Mutating a nanobody against a MazG domain protein

The nanobody covered a patch of helices and loops on its target, a bacterial protein containing the putative catalytic core domain of the NTP pyrophosphohydrolase MazG. This surface mixed nonpolar side chains and small glycines with charged and polar groups.

Target sequence: MPTTVSRWILKCHQAARKKGFWDKERNVGEALMLVVSELGEAIETHRTGAFGIGQKDTFEDEIADALIRLFDLCGGLGIDIEKQMEWKMAFNEKREVRHGKAY

Starting nanobody: QVQLVESGGGMVQPGGSLRLSCAASGFTSIFLSSSWVRRAPGKGPEWVSDIFQNPSIKWYADSVKGRFTISRDNAKNTLYLQMNSLKPEDTALYYCARSSLTGGYVKTHWGQGTQVTVSS

Co-folded model of the target and the binder:
Amino acid sequence: MPTTVSRWILKCHQAARKKGFWDKERNVGEALMLVVSELGEAIETHRTGAFGIGQKDTFEDEIADALIRLFDLCGGLGIDIEKQMEWKMAFNEKREVRHGKAY
Amino acid sequence: QVQLVESGGGMVQPGGSLRLSCAASGFTSIFLSSSWVRRAPGKGPEWVSDIFQNPSIKWYADSVKGRFTISRDNAKNTLYLQMNSLKPEDTALYYCARSSLTGGYVKTHWGQGTQVTVSS
Repeated sequence: MPTTVSRWILKCHQAARKKGFWDKERNVGEALMLVVSELGEAIETHRTGAFGIGQKDTFEDEIADALIRLFDLCGGLGIDIEKQMEWKMAFNEKREVRHGKAY
Repeated sequence: QVQLVESGGGMVQPGGSLRLSCAASGFTSIFLSSSWVRRAPGKGPEWVSDIFQNPSIKWYADSVKGRFTISRDNAKNTLYLQMNSLKPEDTALYYCARSSLTGGYVKTHWGQGTQVTVSS
């Protein structure tokens, strides 16, 4: 059965809870900054040419880390991000292109 | 200030059914995510089922799929677990865990648990 965004959210969030990451109160701003930190690592790996699936500290690994953190946070906040993405994609398809840019 | 009280546990024979309830008090907003977690004798915690604020988004551990059903009643501020076709392996202390957002922090609230014992 294909893994949906919602299934990834549940999977990531449960893994984080099993590891104790939610045992104490979790600051939402801090959780978001940790996602930004992973994207910062992704920039560094891209700049140095560190690429590869199945390897630690590669561009692909840092992107995956950022997504895992975002999905975990969505689970902790109870956000149905898959439904929001569907709504947003439909919204964006109906918008006029403004001066060569999409919203 | 938030209190969660589980109920509905007890002794039941294999193949029987129980319905667990988790009543919340001291809370004036909606819970973000909710879980049933069980701890069998001598074992660590096992996440049994989750339900999101959107109650259509539910998850079940493989060991309980098709037998257990999680649900929530927001008007009564109560979380439920319907347990059917119970097995001796389901014997455990069952905890309710529900999350809230206050002041930019997500806090998980735990109940004290309700005992489920499945034996002939």

Residues are numbered sequentially along each chain, rather than by an antibody scheme. At the start, the binder's CDR2 lay against target Ile9, Leu10, Gln14, Gly75 and Asp80, while CDR1 touched Leu77. CDR3 followed the target from Trp22 to Val28 and also reached its Arg17 and Leu77. The binder's framework Trp47 rested on target Arg17 and Lys18.

All structures and effects on binding were computed predictions, not measurements. Each variant carried a mutation in the parent, meaning the best binder design up to that point.

1. Binder Lys58 in CDR2, which only grazed target Leu10, was mutated to Ile. The variant was predicted to be the stronger binder and became the parent. Ile58 made no steady target contact, so its effect was probably indirect. Binder Asp50 gained a salt bridge with target Arg17, while binder Thr108 lost its hydrogen bond to that arginine and binder Phe52 lost contact with target Ile9.

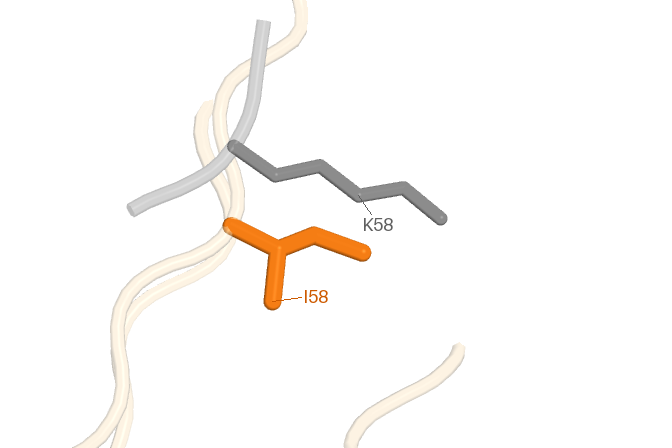
Lys58 to Ile, with the old side chain gray and the new one orange; target residues, blue in other close-ups, are too distant to appear. Dashes in these pictures mark polar contacts in a single prediction; the text goes by what most predictions agree on, which may be fewer bonds.

2. Binder Tyr105 in CDR3, which lay along target Glu25, Arg26 and Asn27 and hydrogen-bonded to Asn27, was changed to Trp. The computed outcome for binding was essentially no change, and the parent stayed. Trp covered the same residues without the hydrogen bond, suggesting that either aromatic ring could serve against this loop.

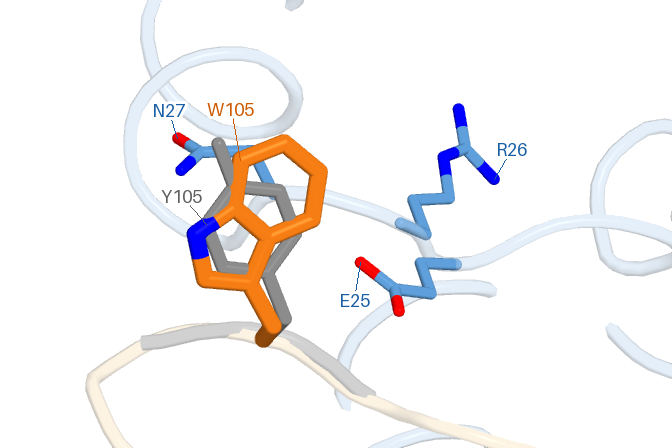
Tyr105 to Trp beside target Glu25, Arg26 and Asn27.

3. Binder Ser35 in CDR1 lightly touched target Arg17. With Ser35 to Gly, the nanobody was predicted to bind less tightly, and the mutation was dropped. Gly had no steady target contact. So small a contact loss explained little, although glycine may have loosened the strand supporting CDR1.

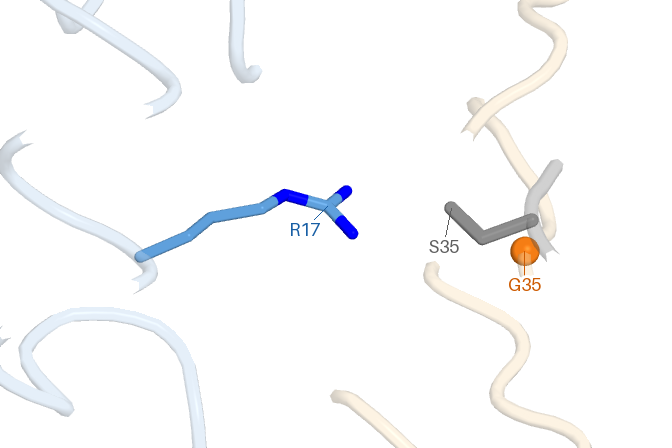
Ser35 to Gly near target Arg17.

4. The Leu32 to Arg variant altered a CDR1 residue that rested against target Leu77. It was modelled as the stronger binder and became the parent. Arg32 kept that contact and added a hydrogen bond to the Leu77 backbone, while binder Phe52 regained target Ile9 and binder Pro55 met target Lys83. Arginine probably suited the site because its long stem could pack as leucine had while its tip donated a hydrogen bond.

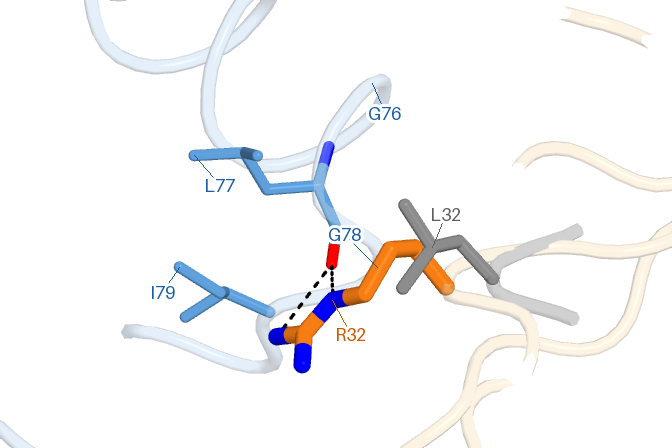
Leu32 to Arg with target Gly76, Leu77, Gly78 and Ile79.

5. Binder Gln53 in CDR2, in marginal contact with target Gly78, was changed to Arg. The predicted outcome was a large decline in binding, so Gln stayed. Arg53 also just brushed Gly78, and the contacts did not explain the loss.

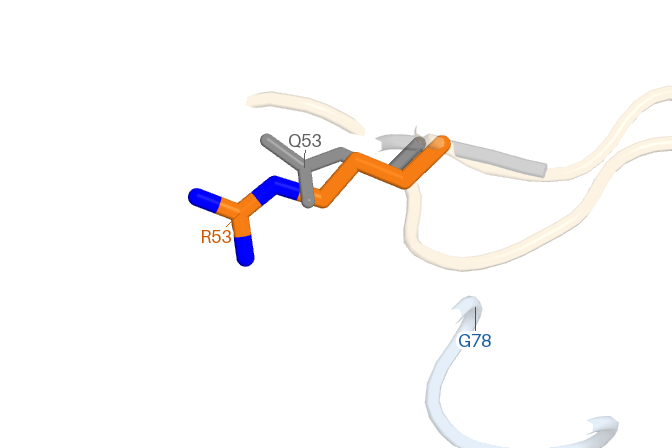
Gln53 to Arg near target Gly78.

6. Binder Asn54 in CDR2 shared a backbone-to-backbone hydrogen bond with target Gly78. With Asn54 to Phe, the nanobody was expected to bind less tightly, and the parent was kept. Phe54 lost that bond and only skimmed target Gly78, Ile79 and Asp80. Binder Phe52 traded target Ile9 and Gly78 for His13, and binder Pro55 left target Lys83. The bulky ring may have displaced the loop.

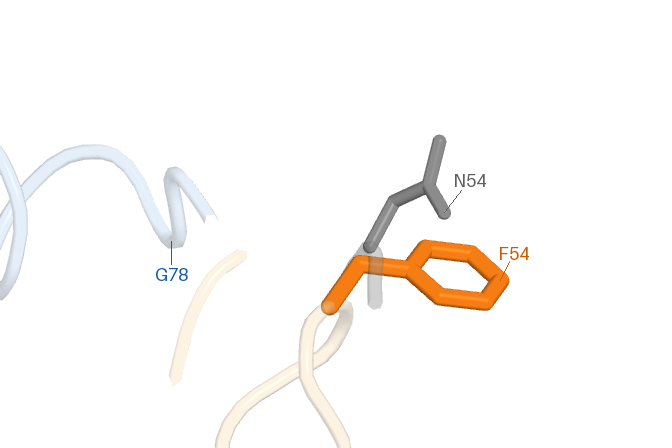
Asn54 to Phe beside target Gly78.

7. The Gly104 to Arg variant added a side chain where the CDR3 backbone hydrogen-bonded to the backbone of target Val28. It was predicted to be the weaker binder and was set aside. The bond survived, leaving no clear cause among the contacts. Glycine may have allowed a loop shape less comfortable for arginine.

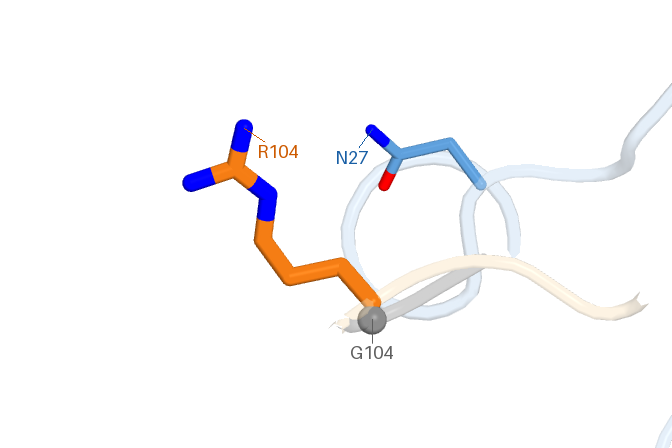
Gly104 to Arg near target Asn27.

8. Binder Val106 in CDR3, which leaned on target Trp22 and paired its backbone with that of target Arg26, was changed to Ile. Computed binding showed no real change, so Val remained. Ile kept these contacts and also reached target Val28 and Leu77, but binder Tyr105 lost its hydrogen bond to target Asn27. The gain and loss may have cancelled.

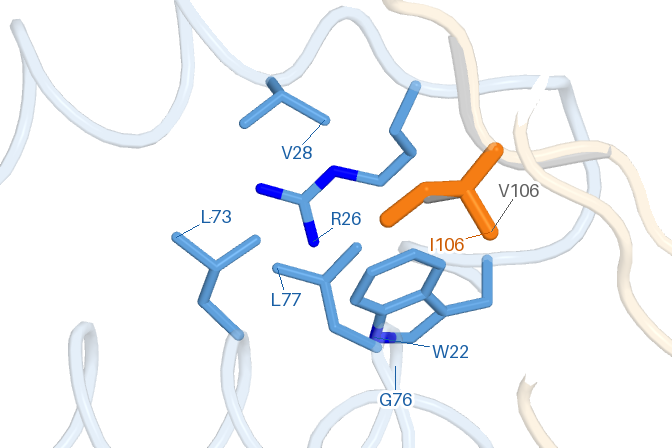
Val106 to Ile among target Trp22, Arg26, Val28 and Leu77.

9. Binder Val106, still against target Trp22 and bonded to the Arg26 backbone, was next mutated to Glu. The nanobody was predicted to bind far less tightly, and the variant was discarded. It could not be placed reliably on the target, so its contacts were unknown. A likely cause was the cost of stripping water from a carboxylate at a site that had accommodated nonpolar Val and Ile.

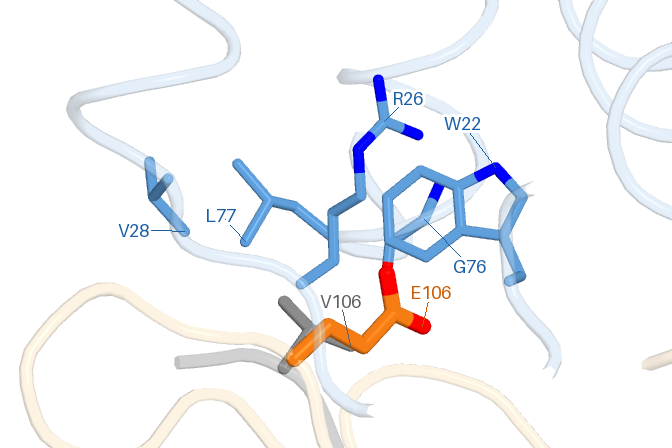
Val106 to Glu, laid onto the parent's pose, with target Trp22, Arg26, Val28 and Leu77.

10. The Phe52 to Val variant replaced a CDR2 ring that spanned target Ile9, Leu10, Gly75 and Gly78. It was modelled as a much weaker binder, and Phe stayed. Val reached only the glycines. Binder Gln53 settled against target Gly78, but binder Pro55 lost target Asp80 and Lys83. Valine, though hydrophobic, was apparently too short to bridge these parts of the target.

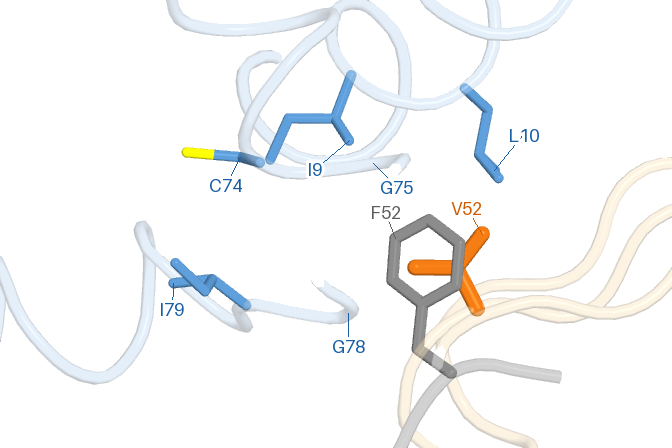
Phe52 to Val with target Ile9, Leu10, Gly75 and Gly78.

11. Binder Trp59 in CDR2, which covered target Leu10 and Gln14, was changed to Met. The predicted outcome was a steep decline in binding, and the parent was retained. No dependable arrangement of the complex emerged. A slender, flexible methionine probably could not replace the broad, rigid indole against this helix.

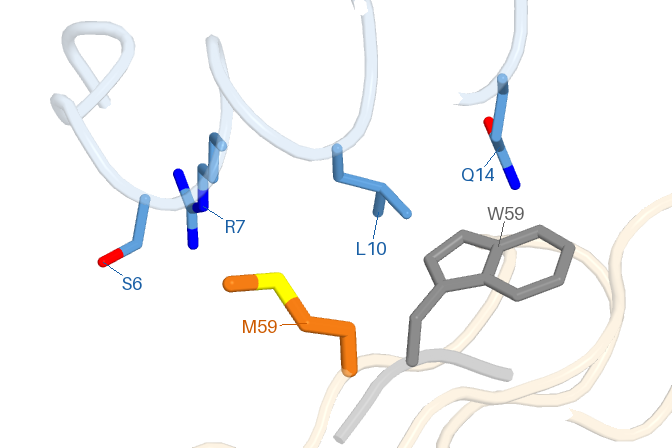
Trp59 to Met with target Ser6, Arg7, Leu10 and Gln14.

12. Binder Ile57 in CDR2 nestled against target Ser6, Leu10 and Asp80. With Ile57 to Lys, the nanobody was expected to bind less tightly, so Ile was kept. Lys retained only the Asp80 contact. Binder Asp50 lost its salt bridge and binder Pro55 left target Lys83, although binder Trp47 gained target Gln14 and Lys18 and binder Ser99 hydrogen-bonded to target Arg17. Nearness to an opposite charge apparently did not repay the lost nonpolar packing.

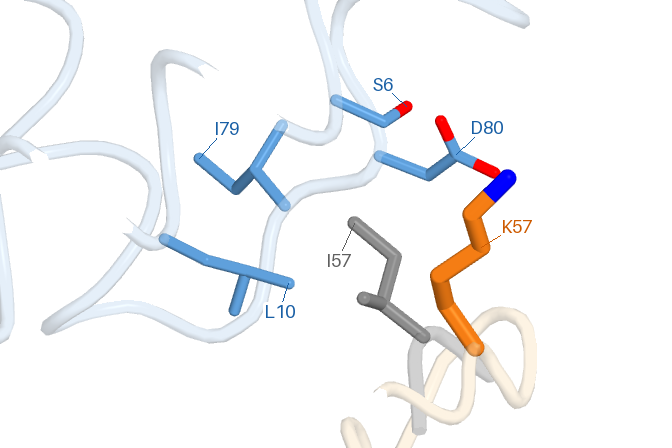
Ile57 to Lys with target Ser6, Leu10, Ile79 and Asp80.

13. The Ser33 to Leu variant enlarged a CDR1 residue that skirted target Gly75, Gly76 and Gly78. It was predicted to be the stronger binder and became the parent. Leu33 itself only brushed target His13, Arg17, Gly75 and Gly76. In the binder's CDR2, however, Phe52 gained target Ile79, Gln53 formed a backbone hydrogen bond with target Gly78, and Asn54 met target Asp80, while Pro55 left target Asp80 and Lys83. Leucine may have filled space that helped seat this neighbouring loop.

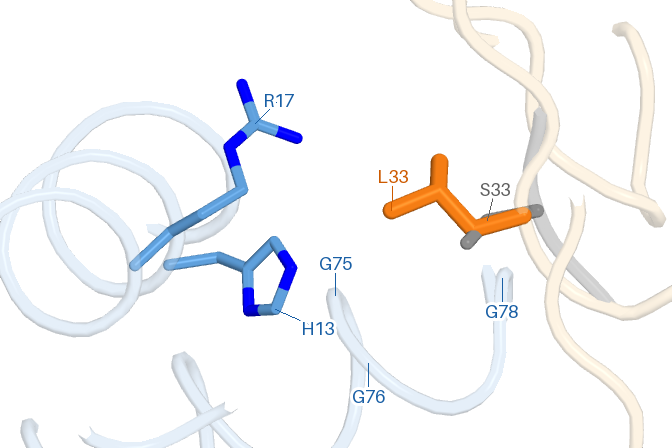
Ser33 to Leu with target His13, Arg17, Gly75, Gly76 and Gly78.

14. Tyr105 to Trp was made in the new parent, where the binder's tyrosine touched target Glu25 and Asn27 and hydrogen-bonded to Asn27. The computed outcome was no appreciable change in binding, and Tyr stayed. Trp added contact with target Arg26 but lacked the hydrogen bond, apparently an even exchange.

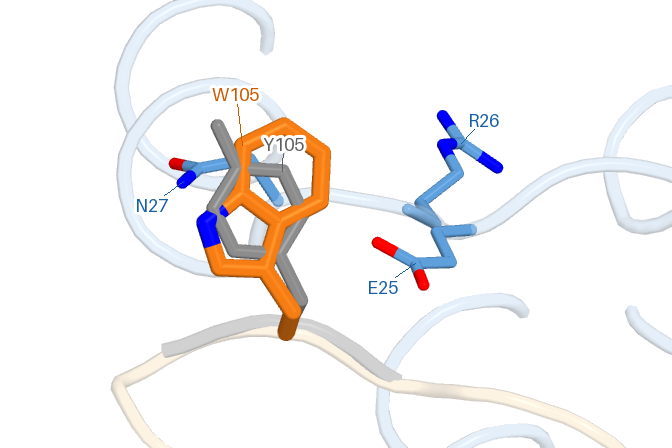
Tyr105 to Trp alongside target Glu25, Arg26 and Asn27.

15. Binder Ile57 still sat against target Ser6, Leu10 and Asp80. With Ile57 to His, the nanobody was predicted to bind far less tightly, and the parent stood. His touched and hydrogen-bonded to Ser6 and Asp80 but lost Leu10. Binder Arg32, Asp50 and Gln53 also lost their hydrogen bonds to target Leu77, Gln14 and Gly78, respectively. The new polar contacts seemed to cost both nonpolar packing and the wider fit.

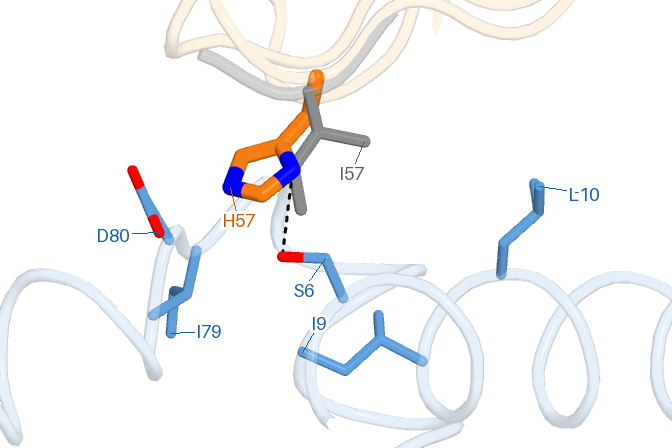
Ile57 to His with target Ser6, Leu10 and Asp80.

16. The Ser56 to Lys variant replaced a CDR2 residue that hydrogen-bonded to target Asp80. It was modelled as much the weaker binder and was dropped. Despite its positive charge, Lys found no steady target partner. Binder Gln53 and Asn54 lost their backbone bonds to target Gly78, although Asn54 bonded to target Asp80 and binder Val106 reached target Leu77. Serine's short-range bond had probably helped hold the loop in place.

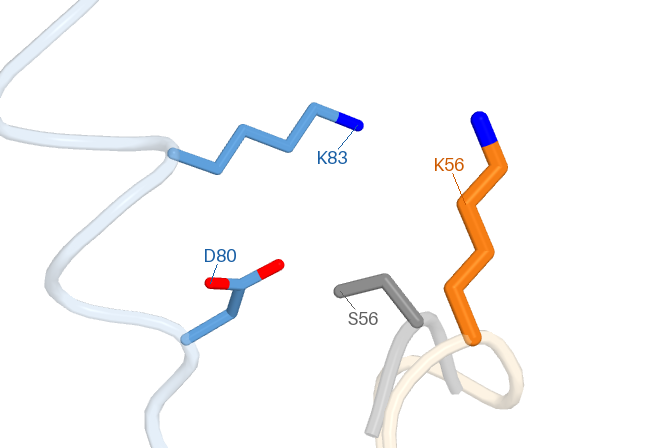
Ser56 to Lys near target Asp80 and Lys83.

17. Binder Ile57, in contact with target Ser6, Leu10 and Asp80, was changed to Gln. The predicted outcome was a large decline in binding, so Ile remained. Gln offered only a hydrogen bond to Ser6. Binder Arg32 and Asp50 lost their hydrogen bonds to target Leu77 and Gln14, and binder Phe52 left target Ile9. Like Lys and His, Gln gave up Leu10, suggesting that this position depended on hydrophobic contact.

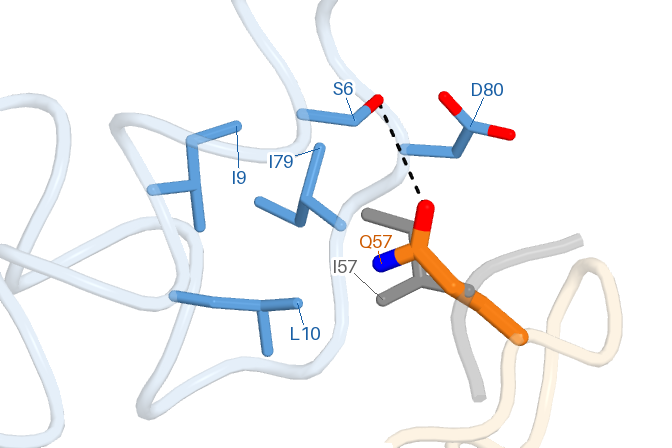
Ile57 to Gln with target Ser6, Ile9, Leu10 and Asp80.

18. Binder Leu33 made only glancing contact with target His13, Arg17, Gly75 and Gly76. With Leu33 to Glu, the nanobody was expected to bind far less tightly, and Leu was kept. Glu formed a hydrogen bond to His13 and a salt bridge with Arg17, yet binder Asp50 lost its bond to target Gln14 and binder Phe52 lost target Ile9 and Ile79. A partly buried charge, possibly competing with Asp50 for the arginine, may have cost more than it returned.

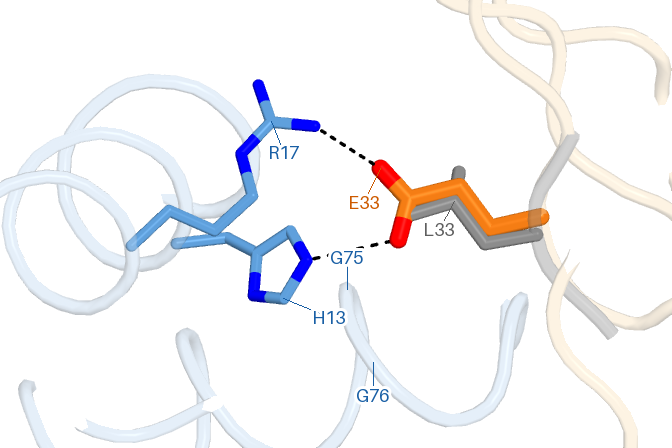
Leu33 to Glu with target His13, Arg17, Gly75 and Gly76.

19. The Ser56 to Pro variant was built from the parent, whose serine hydrogen-bonded to target Asp80. It was predicted to be a far weaker binder and was not kept. Pro made no steady target contact, and binder Phe52 lost target Gly75 and Ile79. Binder Gln53 exchanged its backbone bond with target Gly78 for a bond to the Ile79 backbone and contact with Asp80, while binder Val106 reached target Leu77. As with Lys, losing the serine's bond probably let CDR2 shift, and proline's rigidity may have contributed.

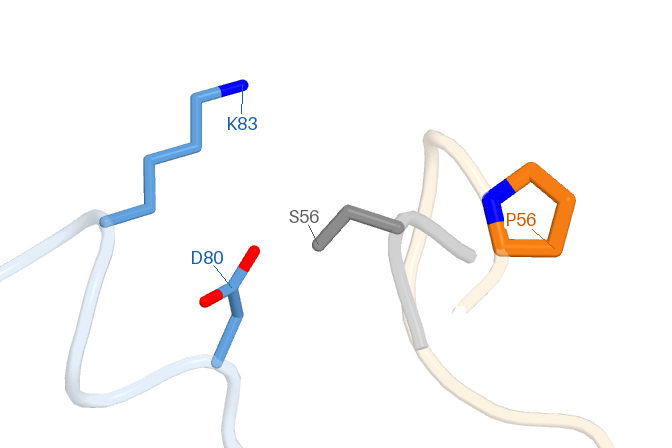
Ser56 to Pro near target Asp80 and Lys83.

The best design was variant 13, which combined Lys58 to Ile, Leu32 to Arg and Ser33 to Leu. It was predicted to bind far better than the starting nanobody, with a confidently modelled interface.

Final nanobody: QVQLVESGGGMVQPGGSLRLSCAASGFTSIFRLSSWVRRAPGKGPEWVSDIFQNPSIIWYADSVKGRFTISRDNAKNTLYLQMNSLKPEDTALYYCARSSLTGGYVKTHWGQGTQVTVSS

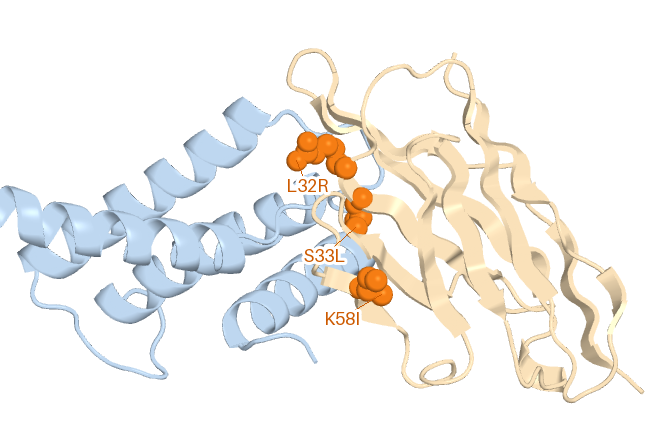
The whole final complex, with the target pale blue, the binder pale orange and the side chains that differ from the start as orange spheres.

Against this target, the predictions favored a hydrophobic core in the binder's CDR2: aromatic Phe52 and Trp59 and aliphatic Ile57, all gathered around target Leu10. Beside that core, they favored small, polar Ser56 bonded to target Asp80, and Gln53 and Asn54 with their backbones paired to target Gly78. Binder Asp50 engaged target Gln14 and Arg17, though it was never mutated.

In the binder's CDR3, the predictions favored Gly104 and a nonpolar Val or Ile at 106, holding their backbones against target Val28 and Arg26, with either Tyr or Trp at 105. The predicted gains came from binder positions with modest contacts: Arg at 32 to both pack against and hydrogen-bond to target Leu77, and nonpolar Leu at 33 and Ile at 58, which seemed to act through their neighbours.

The predictions disfavored shrinking the binder's core aromatics, placing polar residues at 57 or acidic ones at 33 and 106, and replacing Ser56. Added bulk at 53, 54 or 104 and glycine at 35 also fared poorly. A new hydrogen bond or salt bridge was not enough to improve predicted binding when the surrounding packing was lost.